# Minibinder variants against the GTPase Der

The target was an EngA-type G domain of Der from Chromobacterium violaceum, a GTPase involved in ribosome assembly. The site was a mostly helical surface with hydrophobic side chains and several glutamates.

Target sequence: PKFAVIGRPNVGKSTLVNAILGEERVIAFDQAGTTRDSIYIDFEREGHTYTIIDTAGVRRRAKVNEMLEKFSVIKTMKAIEDANVAVLVLDAQLDISEQDATIAGFALEAGRALVVAVNKWDNLDGEQKENVRREIARKLNFLDFAKFHYISAIEGRGVADLFKSIDEAYRAAM

Starting binder, 69 residues: MTLIRVLFELFKEAKERDPDITPDEAVAFLKANLSRFGYRASEIDFLTDTAENRQVLFDFLLRIYRRRQ

In silico complex, binder last:
């Protein structure tokens, strides 16, 4: 399956991509023909072949100017169109934004299966976790059938369960 | 309705009025009519701030429109 990692800048997209690919054999290539290309990364996991569409593009490049990650409408929309499954990354430490809701909506209206990864979860206390769940229920209520994973990409926690949901979403979309 | 569904419905309206509508004309129509559904035009500024972004949004909505005909 081919899945796109999407979301606002600095929510941990590159950290998640790196956590997924840290032990894997990878082949990276640009989508042809533009200076705003996402990176397509093929890899194997547990005997299955996957492709990540990395809209942040970090895996291909040295870590120069990571603090200057910029949102690209073009990369995001092309990734949604090319993917079987969209993985929306949210930062648990940030407020849910209208941009988050809009990005999720584009994936759904394009007919892509959606899985949500709520990153940086381990940094929160119980009251903060309750607030995040409340914000998700309020601002992303149209995603009540989507699978939500509360993860720590930097610690690698929750990534295996995320793949289970990606596989399930892929089968359901096919 | 979510913002994206509103954008699609308005896009459908625009295409029915003018099958040859351009990306800039379509975006202008979307922005002029978002208030009918309780949204502000500024809520899509991040999608429409450059000619290239307007083209990308247009192509996306057009693909959905064609798929649902």
């Amino acid at each position: 399956p081919k899945f796109a990692v999407i979301g606002r800048p600095n929510v941990g997209k590159s950290t998640l991509v790196n956590a997924i690919l840290g032990e894997e054999r990878v082949i990276a290539f640009d989508q042809a023909g533009t200076t705003r290309d996402s990176i397509y990364i093929d890899f194997e996991r547990e005997g299955h072949t996957y492709t990540i569409i990395d809209t942040a593009g970090v895996r291909r490049r040295a870590k120069v100017n990571e603090m200057l990650e910029k949102f690209s409408v073009i990369k995001t929309m092309k990734a949604i169109e090319d993917a079987n499954v969209a993985v929306l990354v949210l930062d648990a430490q940030l407020d849910i934004s209208e941009q988050d809701a809009t990005i999720a909506g584009f994936a759904l209206e394009a007919g892509r299966a959606l899985v949500v990864a709520v990153n940086k979860w381990d940094n929160l206390d119980g009251e903060q976790k309750e607030n995040v769940r409340r914000e998700i229920a309020r601002k992303l209520n149209f995603l009540d059938f989507a699978k939500f994973h509360y993860i720590s990409a930097i610690e690698g926690r929750g990534v295996a369960d995320l793949f289970k949901s990606i596989d399930e979403a892929y089968r359901a979309a096919m | 309705m979510t913002l994206i569904r509103v954008l699609f419905e308005l896009f459908k309206e625009a295409k029915e009025r003018d099958p040859d509508i351009t990306p800039d004309e379509a975006v202008a129509f979307l922005k002029a009519n978002l208030s009918r559904f309780g949204y502000r035009a500024s809520e899509i500024d991040f999608l429409t701030d450059t000619a290239e972004n307007r083209q990308v949004l247009f192509d996306f909505l057009l693909r959905i429109y064609r798929r649902r005909q």

All structures and binding changes described here were computed, not measured.

In the starting model, binder helix 1 lay against target G105, F106 and E109, and helix 3 against target F71, Q99, T102 and F106. Helix 4 ran from target R36, V73 and I74 past M77 and F106 to E81, E109 and A110. Each round applied one or more substitutions to the incumbent, the best design up to that point, and was compared with it. Residues belong to the binder unless marked as the target's.

Round 1. N53W+R67V, checked in silico, looked like a downgrade. In helix 4, N53 had rested on target V73, while R67 had only grazed target E109 and A110. The variant could not be placed reliably, so its new contacts were unknown. Tryptophan may have been too bulky beside target V73, but its effect could not be separated from the loss of the arginine.

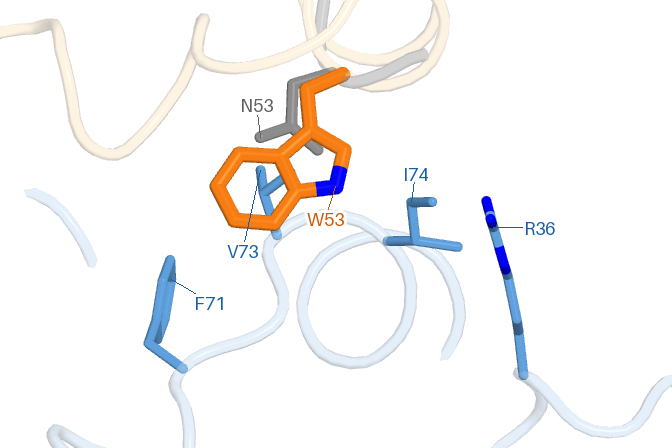
N53W near target R36, F71, V73 and I74, with the old side chain gray, the new one orange and target residues blue. Here and below, any dashes link polar atoms that lie close in one sampled model; the text goes by what most predictions agree on, which may be fewer bonds.

Round 2. The main point about L47R+R63H was that it weakened the predicted interaction. L47 in helix 3 had packed against target F106, and R63 in helix 4 had formed a salt bridge with target E81. No dependable pose emerged. A charge in a hydrophobic contact could have been responsible, as could a shorter, mostly neutral histidine facing the glutamate.

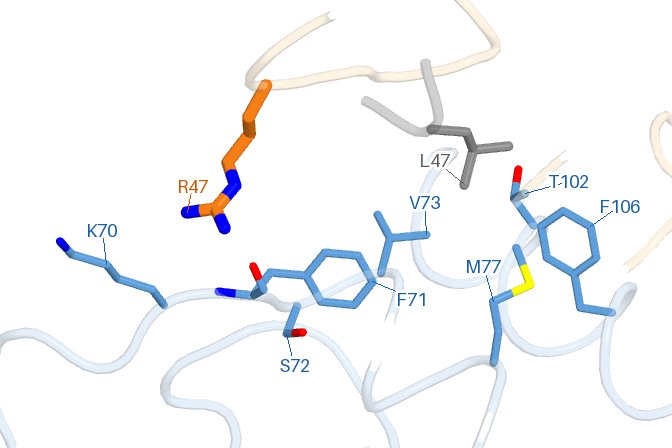
L47R, overlaid on the incumbent's pose, with target residues including F71, V73, M77, T102 and F106.

Round 3. What R63K produced was essentially unaltered binding in the model. Like the arginine, K63 lay against target E81 and formed a salt bridge with it, suggesting that either long, positive side chain could serve here. The starting design remained the incumbent.

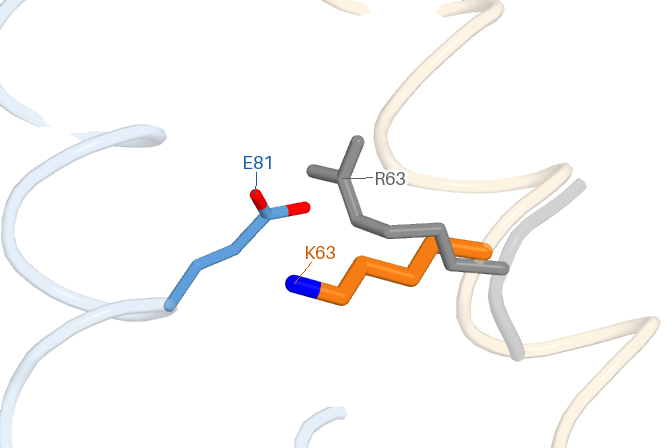
R63K beside target E81.

Round 4. For L3K, the computed verdict was neutral for binding. L3 in helix 1 had only brushed target T102, whereas K3 hydrogen-bonded to it, and I4 and L47 also came into contact with that threonine. The added contacts brought no clear advantage, and the substitution was not kept.

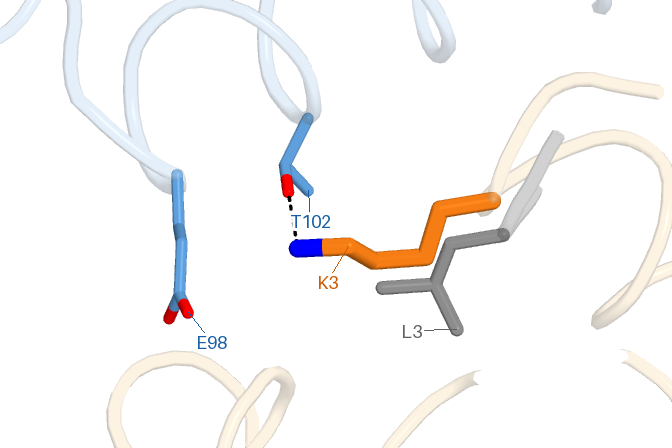
L3K with target E98 and T102.

Round 5. L47R+R68A came out in silico as a downgrade. It replaced the leucine on target F106 and removed the helix 4 arginine that had held target E109 through a salt bridge and a hydrogen bond to its backbone. The variant's placement was uncertain. L47R, shared with round 2, was the natural suspect, although neither round tested it alone.

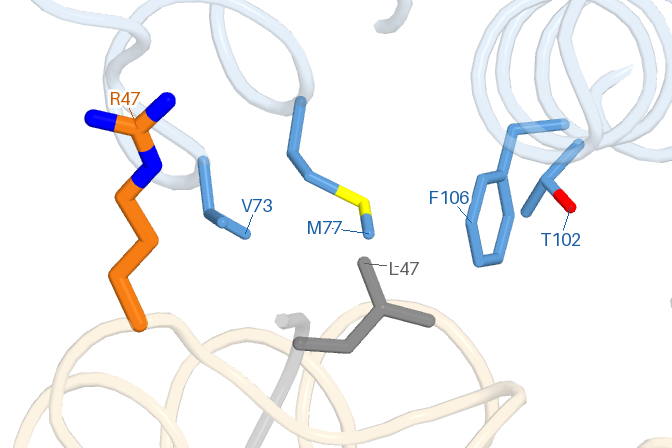
L47R, superposed on the incumbent's pose, with target V73, M77, T102 and F106.

Round 6. R67N left the predicted interaction much as it was. R67, near the end of helix 4, had made only glancing contact with target E109 and A110, and the shorter asparagine found no consistent partner. The arginine apparently contributed little in this design, and the incumbent stayed.

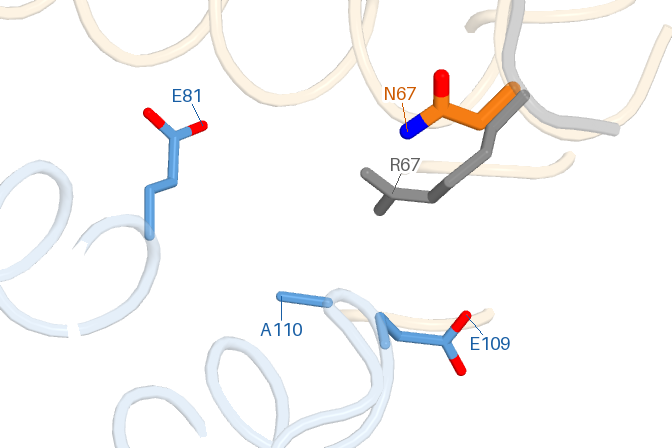
R67N with target E81, E109 and A110.

Round 7. R5K+F46L produced weaker predicted binding. R5 in helix 1 had formed a salt bridge with target E109, and F46 in helix 3 had sat against target F71, Q99 and T102. Lysine preserved the charge and leucine the hydrophobicity, yet the complex had no well-defined arrangement. Shape may have mattered at either position.

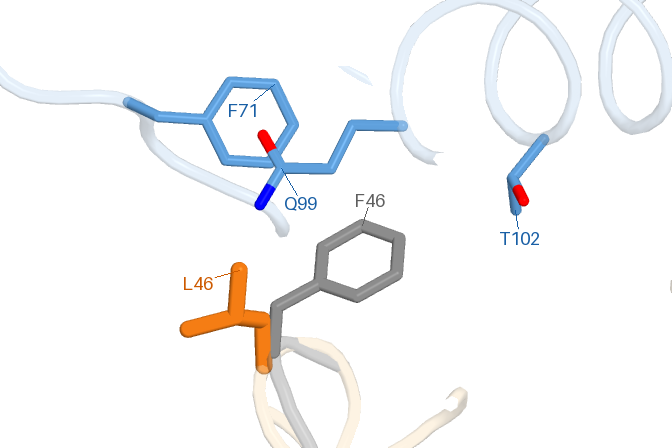
F46L, laid onto the incumbent's pose, with target F71, Q99 and T102.

Round 8. The change was K31R, and the predicted verdict was neutral. Neither side chain at this helix 2 position held a lasting contact with the target. Elsewhere, R67 gained a hydrogen bond to the backbone of target A110, with no evident benefit. The substitution was not carried forward.

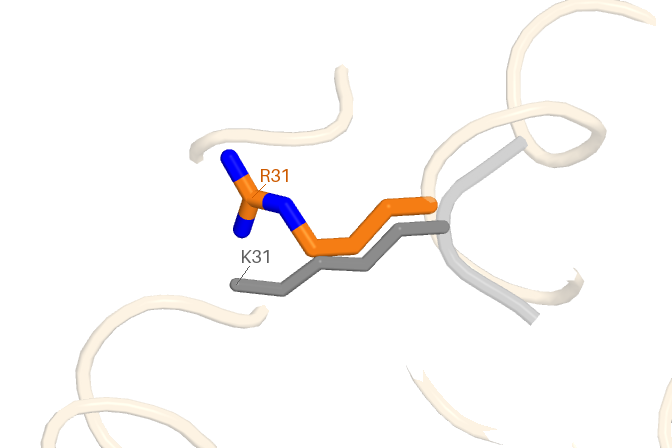
K31R, with no target residue near enough to be drawn.

Round 9. Checked computationally, I4R+F46L looked like a severe downgrade. I4 in helix 1 had lain across target G105, F106 and E109, and the ring facing target F71 was again replaced. No trustworthy pose was obtained. The drop was larger than in round 7, which shared F46L, hinting that a long, charged side chain fitted poorly at position 4 despite the nearby glutamate.

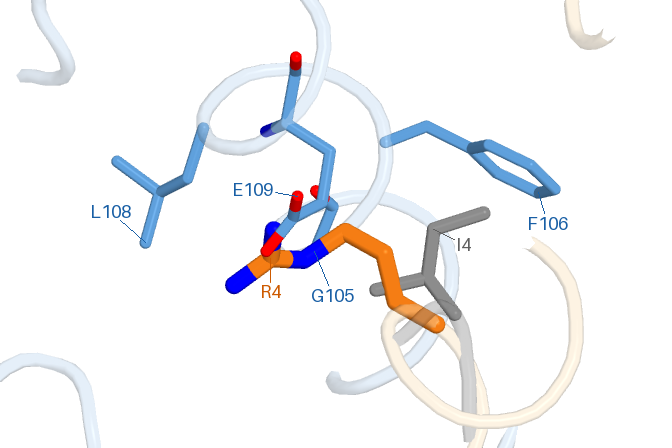
I4R, overlaid on the incumbent's pose, with target G105, F106, L108 and E109.

Round 10. The thing to note about F46V was that it weakened the modelled interaction. Valine's contacts could not be established, but this single substitution showed that position 46 mattered in its own right. A short, branched side chain probably could not span target F71, Q99 and T102 as the phenyl ring had.

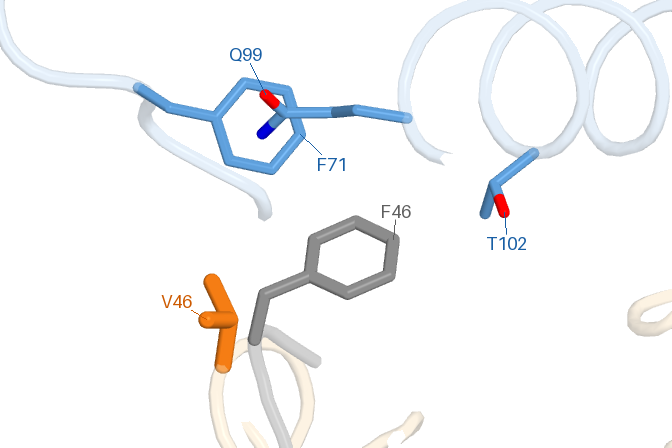
F46V with target F71, Q99 and T102.

Round 11. What F60A produced was weaker computed binding. F60, in the middle of helix 4, had covered target M77, F106 and A110, and the alanine variant had no clear position on the target. Cutting the ring back to a methyl group presumably left this hydrophobic patch unfilled.

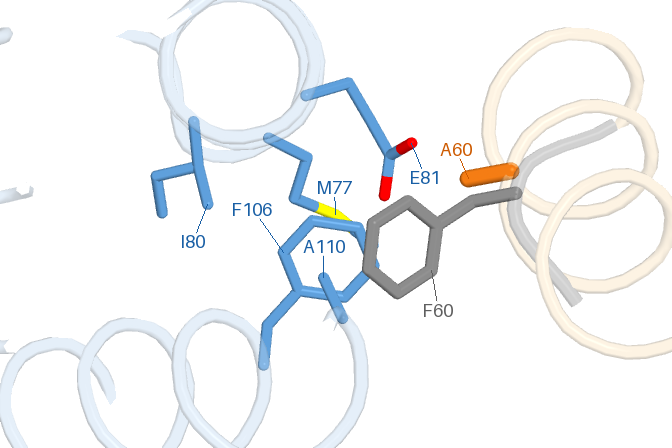
F60A with target M77, I80, E81, F106 and A110.

Round 12. For I64K, the prediction was destabilizing for binding. I64 in helix 4 had leaned on target E109. Lysine might have been expected to pair with that glutamate, but there was no reliable pose to show it doing so. One reading was that nonpolar packing was more useful here than another positive charge, since R5 and R68 already engaged target E109.

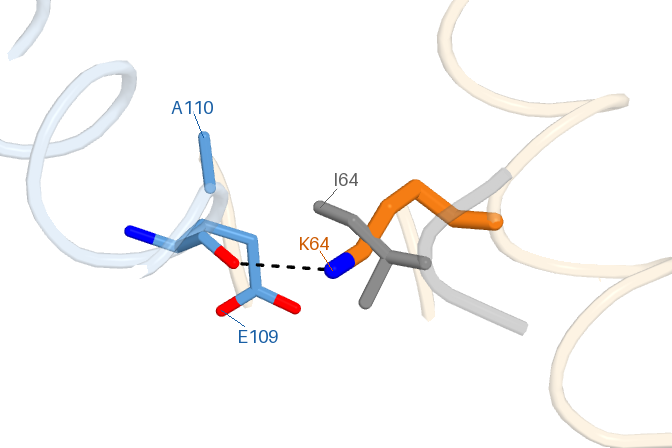
I64K beside target E109 and A110.

Round 13. F46T, examined in silico, looked like a downgrade. A small polar side chain replaced the ring that had met target F71, Q99 and T102, and the binding geometry was left unresolved. Together with valine, and with the paired substitutions containing leucine, this suggested a need for a large, flat side chain at position 46.

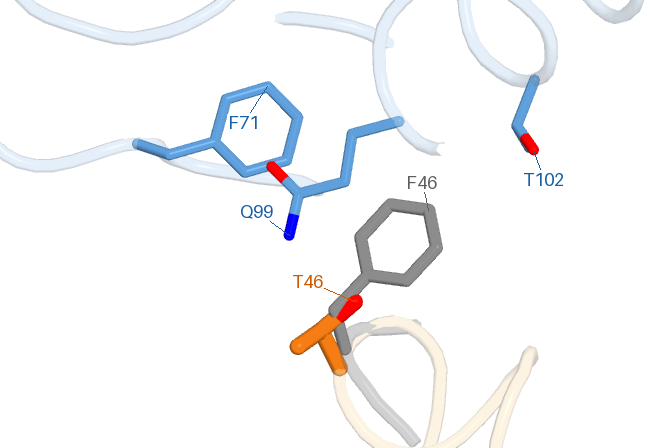
F46T, superposed on the incumbent's pose, with target F71, Q99 and T102.

Round 14. N53M+R68N left the computed interaction about the same. M53 rested on target V73 as the asparagine had, while N68 gave up both the salt bridge and the backbone hydrogen bond to target E109. Unless the substitutions offset each other, R68 was dispensable, which pointed further toward L47R as the problem in round 5. The starting design was still the incumbent.

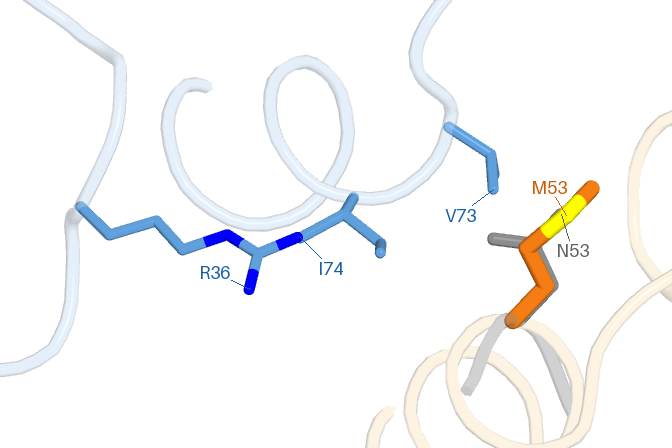
N53M with target R36, V73 and I74.

Round 15. What F8V+V56A produced was much tighter predicted binding, and the variant became the incumbent. F8 in helix 1 had made no steady contact with the target, whereas V8 packed against target E109. In helix 4, V56 had touched target V73, I74 and M77, of which A56 kept only I74. Meanwhile I4 reached target T102, L57 reached target M77, and E52 lost its contact with target I74. The smaller side chains may have let both helices settle more favorably, though neither substitution could be credited alone.

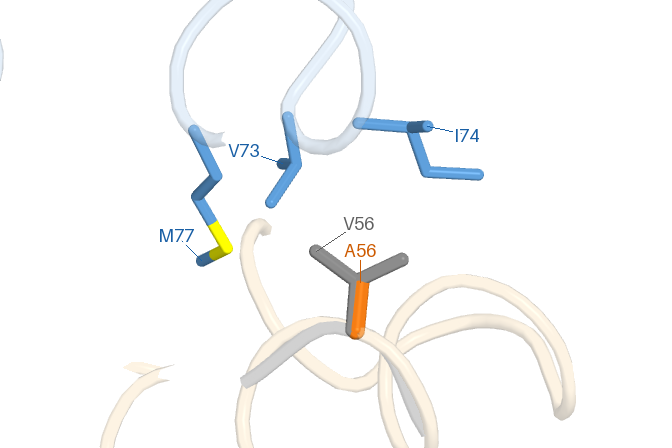
V56A with target V73, I74 and M77.

Round 16. The change was I4A, and the computed verdict was stabilizing for binding, so it joined F8V+V56A in the incumbent. I4 had contacted target T102, G105, F106 and E109, of which A4 retained G105 and F106. L3 now packed against target T102 and L7 against target F106. E52 picked up the salt bridge to target R36 also seen in the starting design, while L57 lost target M77. Because target G105 had no side chain, a small residue opposite it plausibly let helix 1 approach closely, a reading consistent with the arginine variant in round 9.

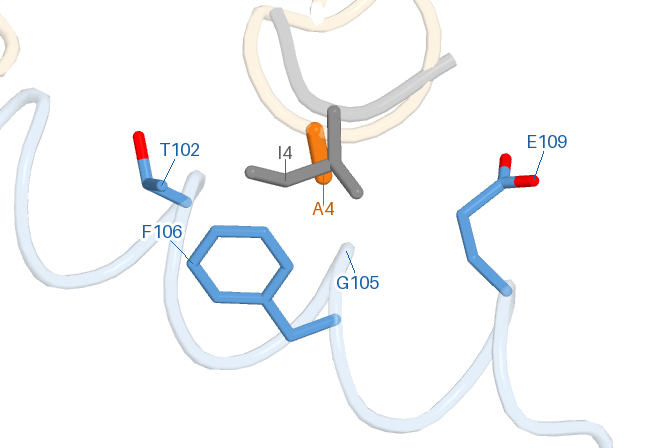
I4A with target T102, G105, F106 and E109.

Round 17. S35G, checked in silico, looked like a wash and was not kept. Neither serine nor glycine at this helix 2 position engaged the target consistently. Glycine often destabilizes helices, but no such cost showed in the predicted binding.

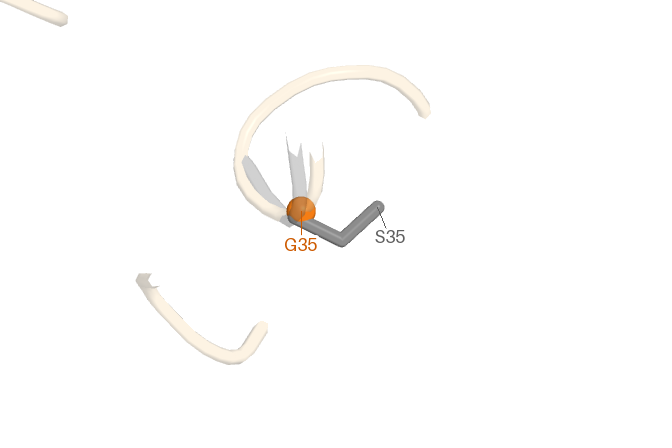
S35G, with no target residue within drawing range.

Round 18. F60V greatly weakened the predicted interaction. In the incumbent, F60 had reached target M77, I80, E81, F106 and A110, of which valine kept only M77 and F106. L61 gained a contact with target F106, but L3 came off target T102 and the salt bridge between E52 and target R36 was lost. As with alanine in round 11, a smaller hydrophobic residue seemed unable to fill the ring's space, and the distant losses suggested that F60 helped seat the whole binder.

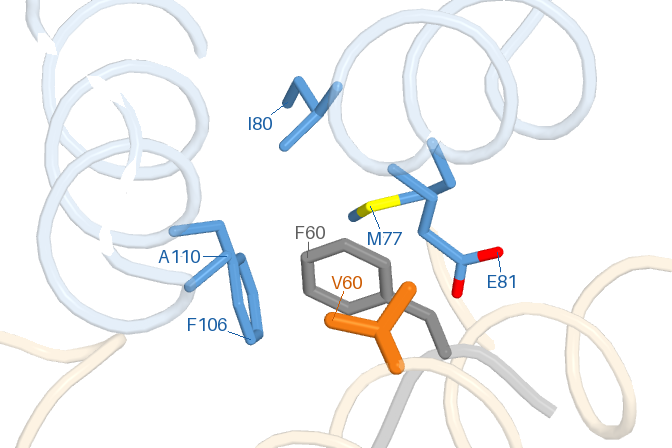
F60V with target M77, I80, E81, F106 and A110.

The best design overall was the round 16 variant, carrying I4A+F8V+V56A. It ranked far above the starting design, and its interface was predicted with confidence.

Final sequence: MTLARVLVELFKEAKERDPDITPDEAVAFLKANLSRFGYRASEIDFLTDTAENRQALFDFLLRIYRRRQ

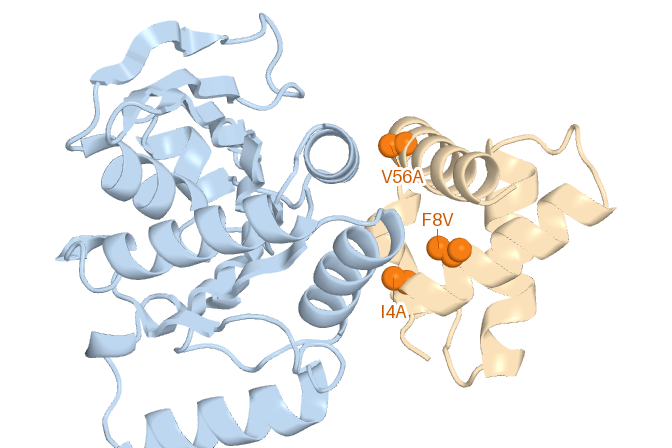
The final complex, with the target pale blue, the binder pale orange and the side chains that differ from the start shown as orange spheres.

Against this target, the predictions favored a hydrophobic interface anchored by two aromatic side chains: F46 on target F71, Q99 and T102, and F60 on the patch around target M77, F106 and A110. L7, L47 and L57 completed the packing around target F106, and I64 lay on target E109 and A110. Alongside these, the predictions favored small residues, namely alanine at position 4 opposite target G105, and valine at 8 with alanine at 56, which were tested only together.

Charged residues lined the edge, where R5 and R68 paired with target E109, E52 with target R36, and R67 with target E81. Parts of this edge appeared forgiving, since the starting design tolerated R63K, R67N and N53M+R68N, and the helix 2 substitutions also made little difference. The predictions argued against shrinking either phenylalanine and against lysine at 64. On the less certain evidence of paired substitutions, they also disfavored arginine at 4 or 47 and tryptophan at 53.